A protein surface built largely from β-strands, with greasy, polar and charged groups side by side, poses an awkward chemical problem. A binder gains by covering the greasy parts, but it must also compensate every polar group that it separates from water. Here that surface belongs to a Cyanovirin-N domain-containing protein from Pleosporaceae, and the binder is a 63-residue miniprotein. All structures and changes in binding described here come from computation, not measurement.

Target sequence: MYFTSTLVAFLGLSSGALGYKFTAFSGRDCTGDAKDVNVWDNTCRDQNIPATQSFRILNLGGNLQKADFYDVGNCVGSARKIWWAGGRENAFQVGKCITLGYSARAFGSRSG

Starting binder: RRFAMVYRRNGRVYAYDRDDRRTYMVMPGRLPVFPNDGDRYYVIRNNRIELYSRREVRRLLRQ

Here is the predicted structure of the unmutated complex.
């Protein structure tokens, strides 16, 4: 059985996810239109994602990675909310639904 | 092959990933690295897709 261990083995430096993945929901409480969004590390997803009112993590990032959630349509300027993407934050956990209280429109991933 | 194009628009670098049909913007000042088959990795650098070995990637990420 083969998992995403290629990404972990690839870097050999840390626990190894190269970004995070989540379901973006257009409504609160993980309702409405849903889209799975993979955010590769050091990139931004800013196209073809509906305005996001809530989300659920599918795959955590690495322990030293941050998820940047923006309330503008690109990853410019300051993020509205920055999360540690690796599971140290109670609200950034696999399977947990989080309602944002704002509309997120772009999503970045950073390491270091 | 995996990335169809890398282009610059309004001072930002974008790459289209053919495998997942998604457009990624390169976060300013960052170095995206994507796995390839074998011992090679795609790195989005210098407004283009470059191929590096595992060793070269480790060196780049330590800077």
């Amino acid at each position: 059985m083969y998992f995403t261990s290629t990404l972990v083995a690839f870097l050999g430096l840390s626990s190894g996810a190269l970004g995070y993945k989540f379901t973006a929901f257009s409504g609160r409480d993980c309702t409405g239109d849903a889209k799975d969004v993979n955010v590769w590390d050091n990139t931004c997803r800013d196209q073809n994602i509906p305005a996001t009112q809530s989300f659920r993590i599918l795959n955590l990032g690495g322990n030293l990675q941050k998820a940047d959630f923006y309330d503008v349509g690109n990853c410019v300027g300051s993020a509205r909310k920055i999360w540690w993407a690796g599971g140290r934050e109670n609200a950034f956990q696999v399977g947990k639904c989080i309602t944002l209280g704002y509309s997120a429109r772009a999503f970045g991933s950073r390491s270091g | 092959r995996r990335f169809a194009m890398v282009y610059r628009r309004n001072g930002r670098v974008y790459a289209y990933d053919r495998d997942d049909r998604r457009t990624y913007m390169v976060m300013p000042g960052r170095l995206p690295v994507f796995p390839n088959d074998g011992d090679r990795y795609y790195v989005i650098r210098n407004n283009r897709i470059e191929l590096y070995s595992r060793r070269e990637v480790r060196r780049l990420l330590r800077q």

Each variant is made from, and compared with, the best binder so far, called the reference. The first reference is the starting binder, which has no reliable modelled position on the target, so its residues cannot be assigned contacts.

## Variant 1: R12F and L61Y

Aromatic rings replace the binder's Arg12, in strand 2, and Leu61, in the helix. Predicted binding by this variant trails that of the reference. It has no reliable placement either, so no contact explains the decline.

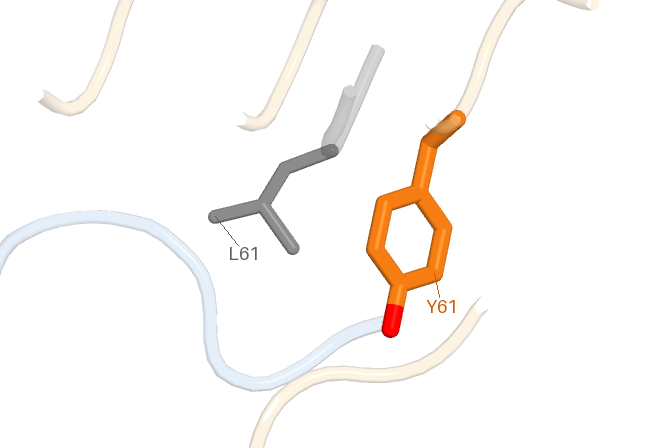
L61Y is shown with the old side chain gray and the new one orange; target residues, blue in these close-ups, are here too distant to draw. Throughout, dashed lines are the polar contacts of just the one model drawn; some don't hold up in repeat predictions, and the text doesn't count them.

## Variant 2: T23K and F34L

Binder Thr23 in strand 3 becomes a positive lysine, and Phe34 in strand 4 becomes a smaller leucine. Versus the reference, the pair is predicted to bind worse. Added charge or lost aromatic surface could be responsible, but the complex remains too uncertain to say.

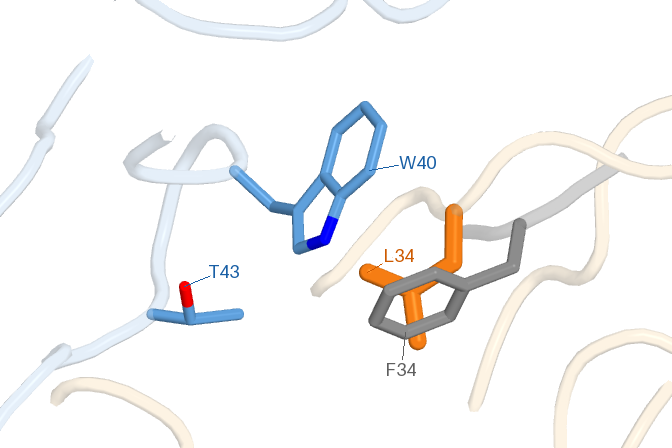
F34L is shown with target Trp40 and Thr43.

## Variant 3: P35L and Y41L

Leucine replaces both Pro35 in the binder's strand 4 and Tyr41 in its strand 5. In silico, affinity declines relative to the reference. Removing a proline frees the backbone and removing a tyrosine costs a ring and a hydroxyl, though neither can be tied to an interface here.

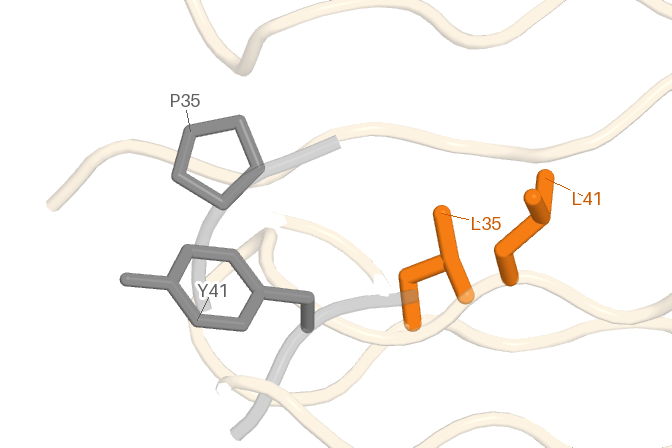
P35L and Y41L are shown, with no target residue near enough to draw.

## Variant 4: V33M and Y41I

Binder Val33 in strand 4 becomes a flexible methionine, while Tyr41 becomes isoleucine. Computed binding falls short of the reference's, again without a dependable pose. Both variants lacking Tyr41 fare worse, which may point to a useful role for it, but each carries a second mutation.

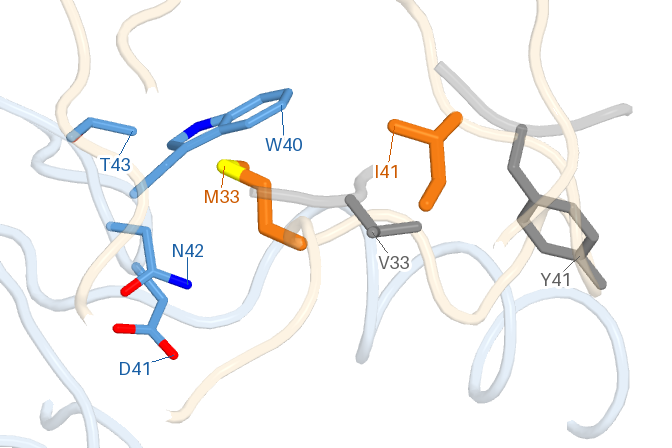
V33M and Y41I are shown with target Trp40, Asp41, Asn42 and Thr43.

## Variant 5: M27D, R58L and L61R

The binder's loop residue Met27 becomes a negative aspartate, and helix residues Arg58 and Leu61 swap identities. This combination is expected to bind worse than the reference. Its position on the target is unresolved, and the three effects cannot be separated.

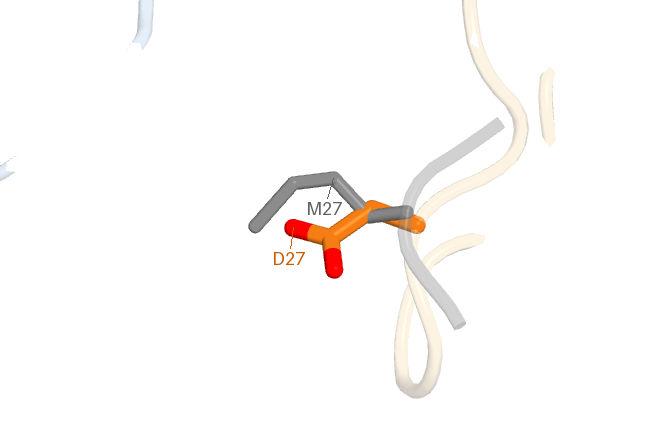
M27D is shown, with no target residue in drawing range.

## Variant 6: M27F and F34I

Binder Met27 gains a ring as phenylalanine, and Phe34 loses one as isoleucine. Modelled affinity drops below that of the reference. Both positions stay hydrophobic, so shape may matter, but there is no trustworthy complex in which to check.

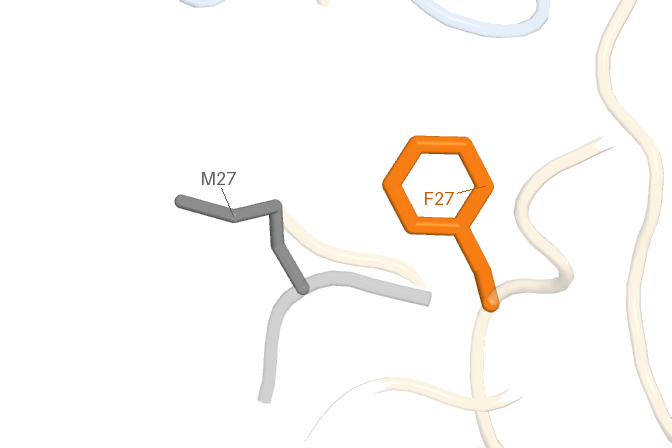
M27F is shown without target residues, none being close enough.

## Variant 7: M25L and P32I

Branched hydrocarbon side chains replace the binder's Met25, in strand 3, and Pro32, in a loop. Predicted binding lags behind that of the reference. The placement is still uncertain and offers no explanation. The starting binder remains the reference.

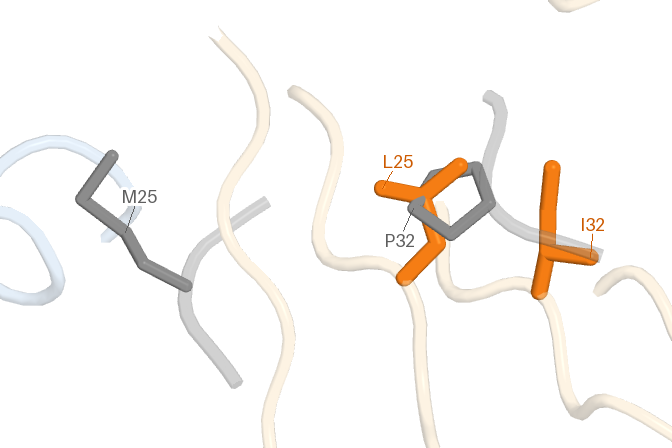
M25L and P32I are shown, with the target too distant to draw.

## Variant 8: R22V and N36S

Binder Arg22 in strand 3 becomes a small, neutral valine, and Asn36 in strand 4 shortens to serine. Versus the reference, this variant is predicted to bind far better.

The binder now takes a well-defined position, with Val22 resting against target Arg45 and binder Ser36 making no lasting contact. An arginine at position 22 would probably repel target Arg45, and valine also suits a β-strand. Relief of that repulsion is a plausible reason, although the mutations are not tested apart. Both are carried forward.

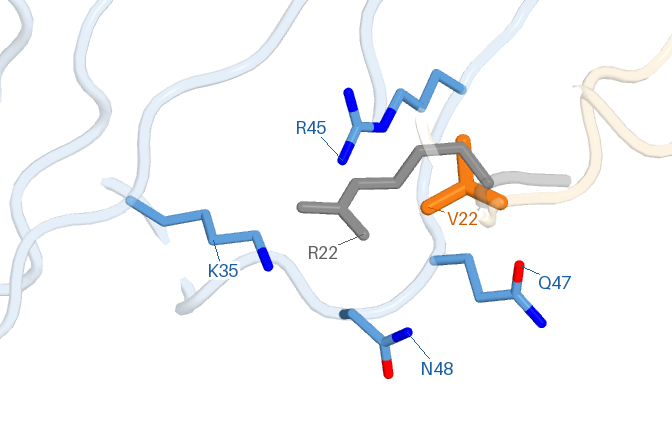
R22V is shown with target Lys35, Arg45, Gln47 and Asn48.

## Variant 9: V26N and P35Y

Binder Val26, a strand 3 residue that grazes target Asn42, becomes asparagine. Binder Pro35, which lies against target Leu18 and Trp40, becomes tyrosine. In silico, affinity declines steeply relative to the reference, and the defined pose is lost. Tyrosine may be too large for the proline's space, or asparagine may weaken the strand.

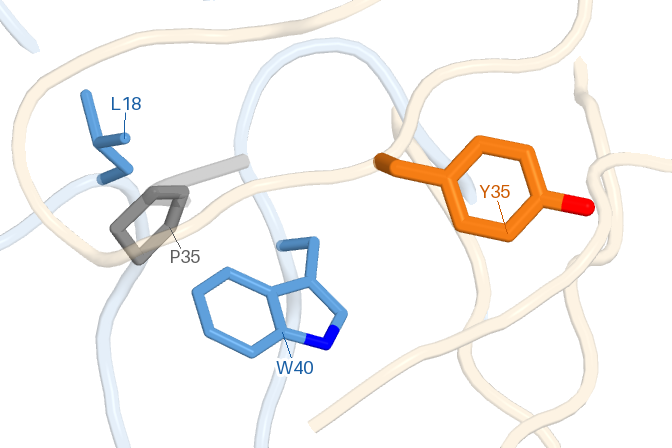
P35Y is shown with target Leu18 and Trp40.

## Variant 10: R12L and R54W

Binder Arg12, which brushes target Asn74 and Val76, becomes leucine. Arg54 in the binder's helix, with no persistent target contact, becomes tryptophan. Predicted binding surpasses that of the reference.

The new Leu12 only skims target Val76, and Trp54 finds no stable partner. Elsewhere, binder Tyr24 takes over from binder Asp17 in hydrogen bonding to target Trp40 and loses its bond to the backbone of target Asn38. Binder Thr23 trades a backbone hydrogen bond to target Gln47 for packing. These exchanges do not clearly explain the gain, though less positive charge may help. Both mutations enter the reference.

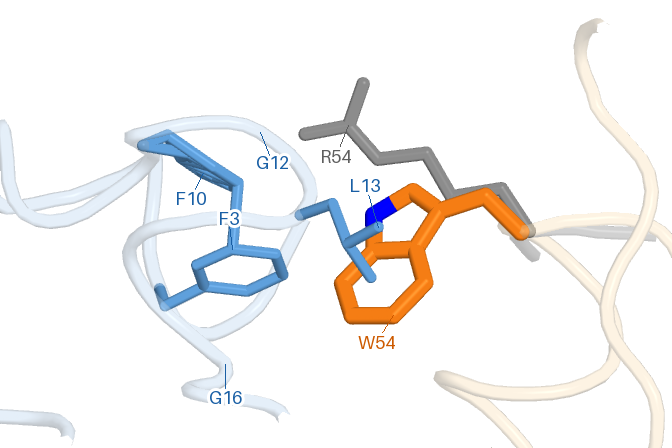
R54W is shown with target Phe3, Phe10, Gly12, Leu13 and Gly16.

## Variant 11: L12D, D17N and R58V

In binder strand 2, Leu12 becomes aspartate and Asp17 becomes asparagine; they lightly touch target Val76 and Trp40, respectively. Binder Arg58, without a steady contact, becomes valine. Against the reference, the trio is computed to bind far worse and cannot be placed reliably. A carboxylate beside the greasy target Val76 could be costly, but the other mutations may contribute.

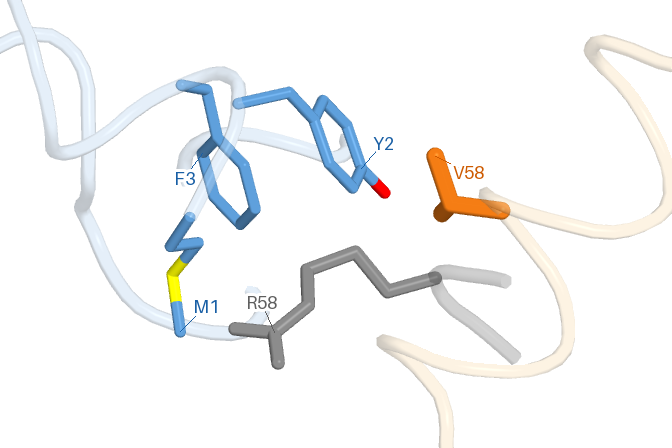
R58V is shown with target Met1, Tyr2 and Phe3.

## Variant 12: R1M and L12R

The binder's first residue, Arg1, which has no regular target partner, becomes methionine. Its Leu12, at the edge of target Val76, reverts to arginine. Modelled affinity declines relative to the reference.

Binder Met1 makes no lasting contact, and Arg12 again brushes target Asn74 and Val76. Binder Arg2 and Asp17 engage target Trp40, and the backbone of binder Arg21 bonds to target Asn48. However, the binder loses Thr23's packing on target Gln47 and Tyr24's bond to target Trp40. Those losses may outweigh the gains.

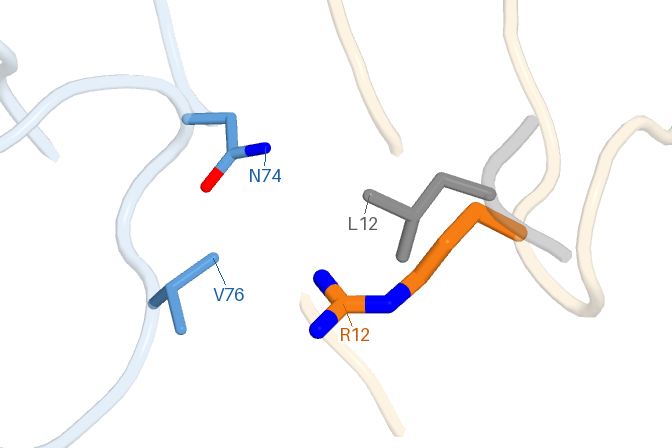
L12R is shown with target Asn74 and Val76.

## Variant 13: V22I and R59V

Binder Val22, resting on target Arg45, grows by one carbon to isoleucine. Arg59 in the binder's helix, lacking a steady contact, becomes valine. Predicted binding falls far behind that of the reference, and no dependable pose remains. The bulkier β-branched side chain may fit poorly, or valine, a weak helix former, may unsettle the fold.

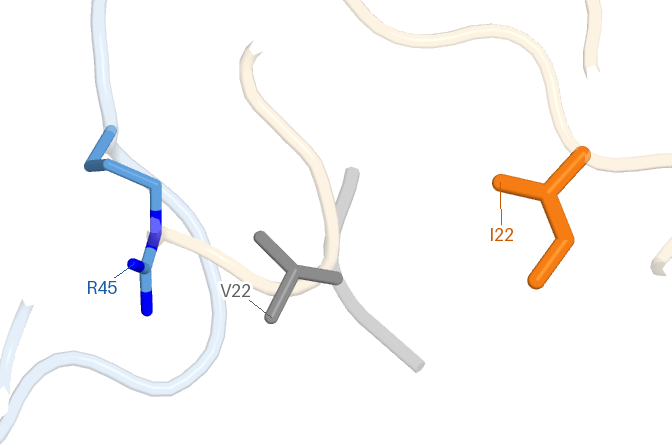
V22I is shown with target Arg45.

## Variant 14: M25K, M27L and R62V

Binder Met25, which becomes lysine, packs against target Cys44 and shares a backbone hydrogen bond with it. Binder Met27, which becomes leucine, bonds likewise to target Asn42 and lies against target Asn42, Thr43 and Arg110. Binder Arg62, with no stable contact, becomes valine. Versus the reference, this variant is expected to bind far worse.

Its placement becomes uncertain. Backbone bonds do not require methionine, but side-chain packing probably holds them in register, and a charge or a branch could disturb that fit. No one mutation is isolated.

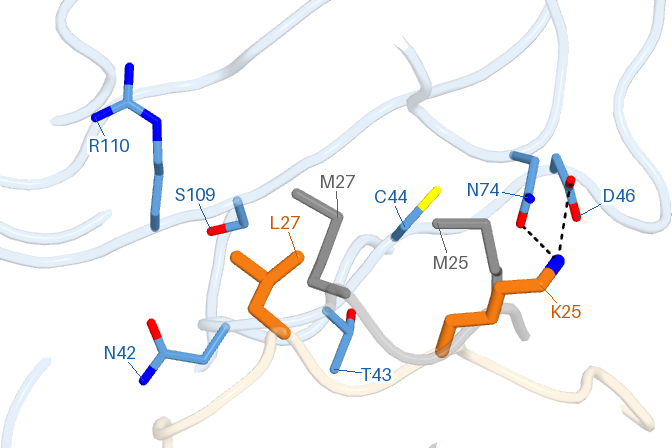
M27L and M25K are shown with target residues including Asn42, Thr43, Cys44 and Arg110.

## Variant 15: Y14H, Y41F and R59L

Binder Tyr14 in strand 2, which grazes target Asp46 and Gln47, becomes histidine. Binder Tyr41 and Arg59, neither in steady contact, become phenylalanine and leucine. In silico, affinity drops sharply relative to the reference, and the pose is unresolved. Such light contacts do not explain so large a loss; an effect on the binder's own fold is possible.

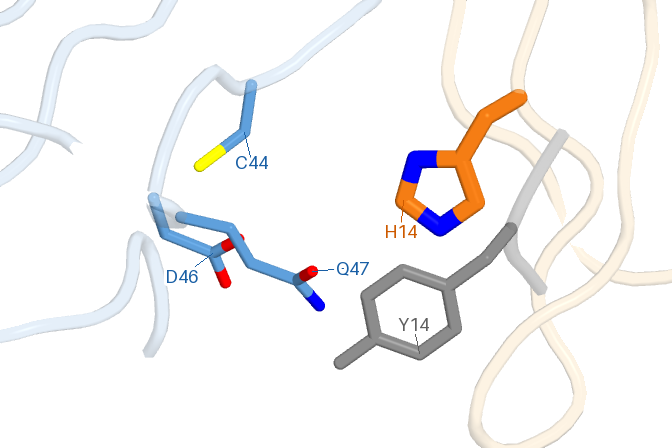
Y14H is shown with target Cys44, Asp46 and Gln47.

## Variant 16: R1M, L12R and V22E

Binder Arg1, without a target partner, becomes methionine, and Leu12, skimming target Val76, becomes arginine. Binder Val22, against target Arg45, becomes glutamate. Predicted binding surpasses that of the reference.

Binder Glu22 keeps the packing on target Arg45 and forms salt bridges with both it and target Lys35. The pose shifts, and binder Arg12 settles onto target Val76. Around target Trp40, the binder's Met1 and Phe3 pack in, its Asp17 forms a hydrogen bond, and its Pro35 loses contact. Binder Tyr24 regains its bond to the backbone of target Asn38.

Variant 12 differs from this one only in lacking V22E, so the glutamate earns the credit in this background. Charge complementarity is the likely reason, consistent with the poor showing of arginine here. All three mutations are carried forward.

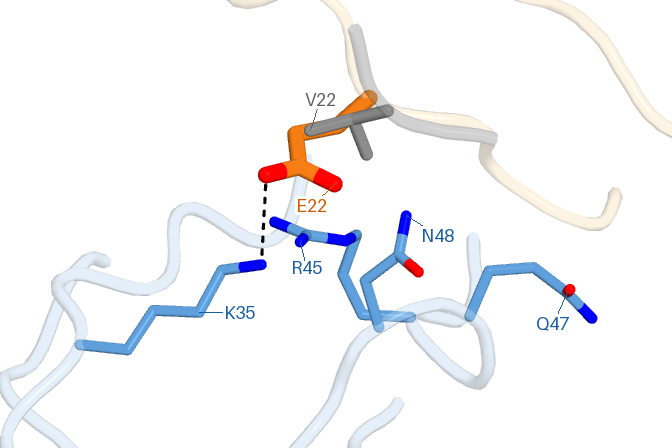
V22E is shown with target Lys35, Arg45, Gln47 and Asn48.

## Variant 17: M1W and L31I

Binder Met1, lying against target Trp40, becomes tryptophan. The binder's loop residue Leu31, whose backbone bonds to target Asn42, becomes isoleucine. Versus the reference, the pair is predicted to bind far worse.

Ile31 keeps that bond, but Trp1 finds no steady contact. Binder Phe3 leaves target Trp40 as binder Pro35 returns to it, and binder Phe34 exchanges target Leu18 for Thr43. Tryptophan may be too bulky for methionine's place, although L31I cannot be cleared.

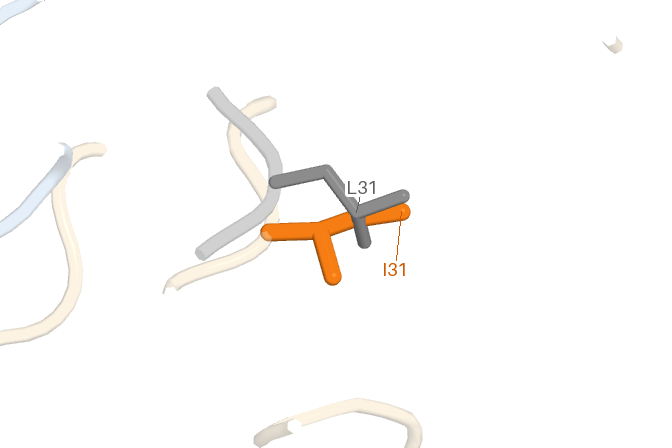
L31I is shown, with no target residue close enough to include.

## Variant 18: V26A and R30V

Binder Val26, lightly touching target Asn42, becomes alanine, and the binder's loop residue Arg30 becomes valine. That arginine packs against target Asn42 and Arg110, despite the latter's like charge, and bonds to the backbone of target Ser111. Computed affinity falls far below that of the reference.

Ala26 and Val30 still reach target Asn42, but position 30 loses its other partners. The pose shifts, breaking binder Tyr24's bond to target Trp40 and the hold of binder Leu31 and Pro32 on target Asn42. The arginine's contacts may be worth more than its repulsion costs, and alanine may also weaken strand 3.

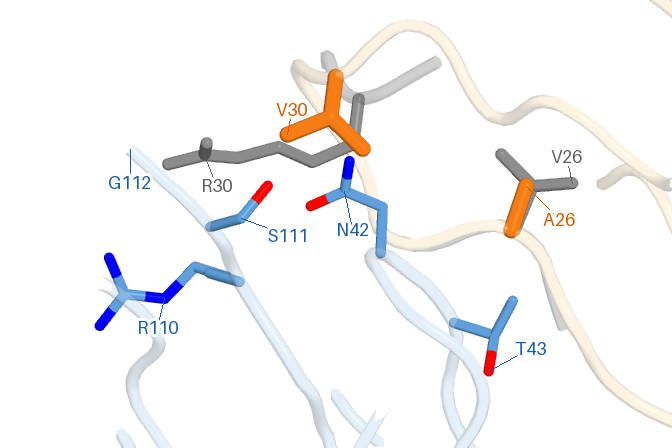
R30V and V26A are shown with target Asn42, Thr43, Arg110, Ser111 and Gly112.

## Variant 19: M1W and W54N

Binder Met1, packed against target Trp40, becomes tryptophan, while binder Trp54, without a lasting contact, becomes asparagine. Predicted binding trails that of the reference by a wide margin.

Neither new residue holds the target, and the pose shifts. The binder gains a backbone bond from Thr23 to target Arg45, but its Met27 leaves target Arg110. As in variant 17, binder Pro35 replaces binder Phe3 on target Trp40, and binder Phe34 leaves target Leu18. The repeated pattern implicates M1W without isolating it.

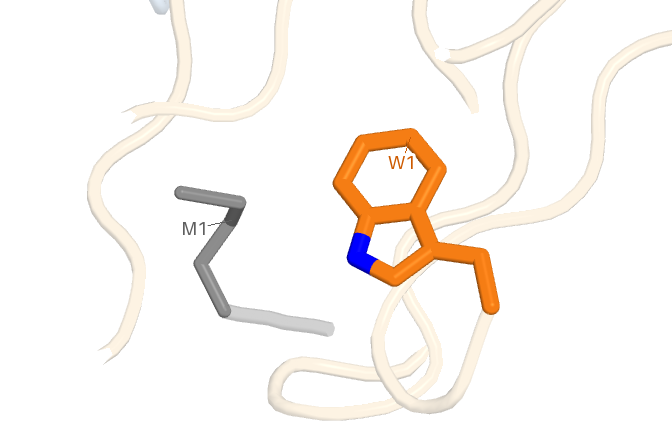
M1W is shown, with no target residue near enough to appear.

## What this target wants

The best design is variant 16, which carries R1M, R22E, N36S and R54W relative to the start. It is predicted to bind far better than the starting binder, with a confidently modelled interface.

Final binder: MRFAMVYRRNGRVYAYDRDDRETYMVMPGRLPVFPSDGDRYYVIRNNRIELYSWREVRRLLRQ

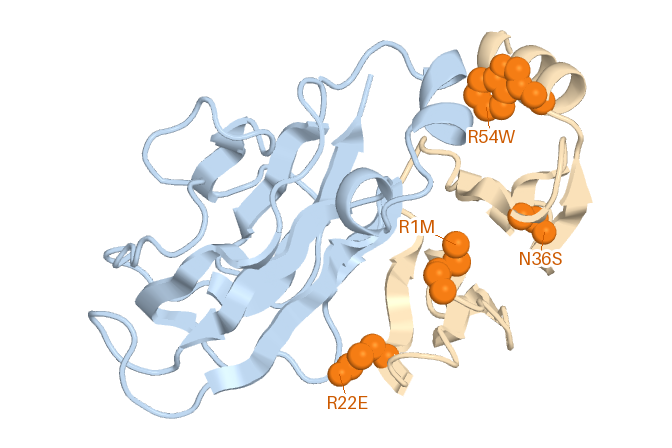
The whole final complex is shown with the target pale blue, the binder pale orange and the side chains that differ from the start as orange spheres.

The predictions favor a binder whose backbone at Met25 and Met27 pairs with that of target Cys44 and Asn42, with flexible, nonpolar side chains packed alongside. Binder Arg30, Leu31 and Pro32 continue the grip on target Asn42, the long arginine also reaching target Ser111. The best-supported side-chain choice is glutamate at binder position 22, facing target Lys35 and Arg45.

They also favor surrounding target Trp40 with hydrophobic groups from binder Met1, Phe3, Tyr24 and Phe34, with hydrogen bonds from binder Asp17 and Tyr24. Binder Phe34 and Pro35 cover target Leu18, while binder Arg12 and Thr23 rest on target Val76 and Gln47.

The modelled results argue against arginine at binder position 22, bulky rings at 1 and 35, charge at 25 and a short side chain at 30. They also counsel caution with valine in the helix, even where it makes no target contact. Each of these warnings rests on variants with several mutations, so each remains an inference.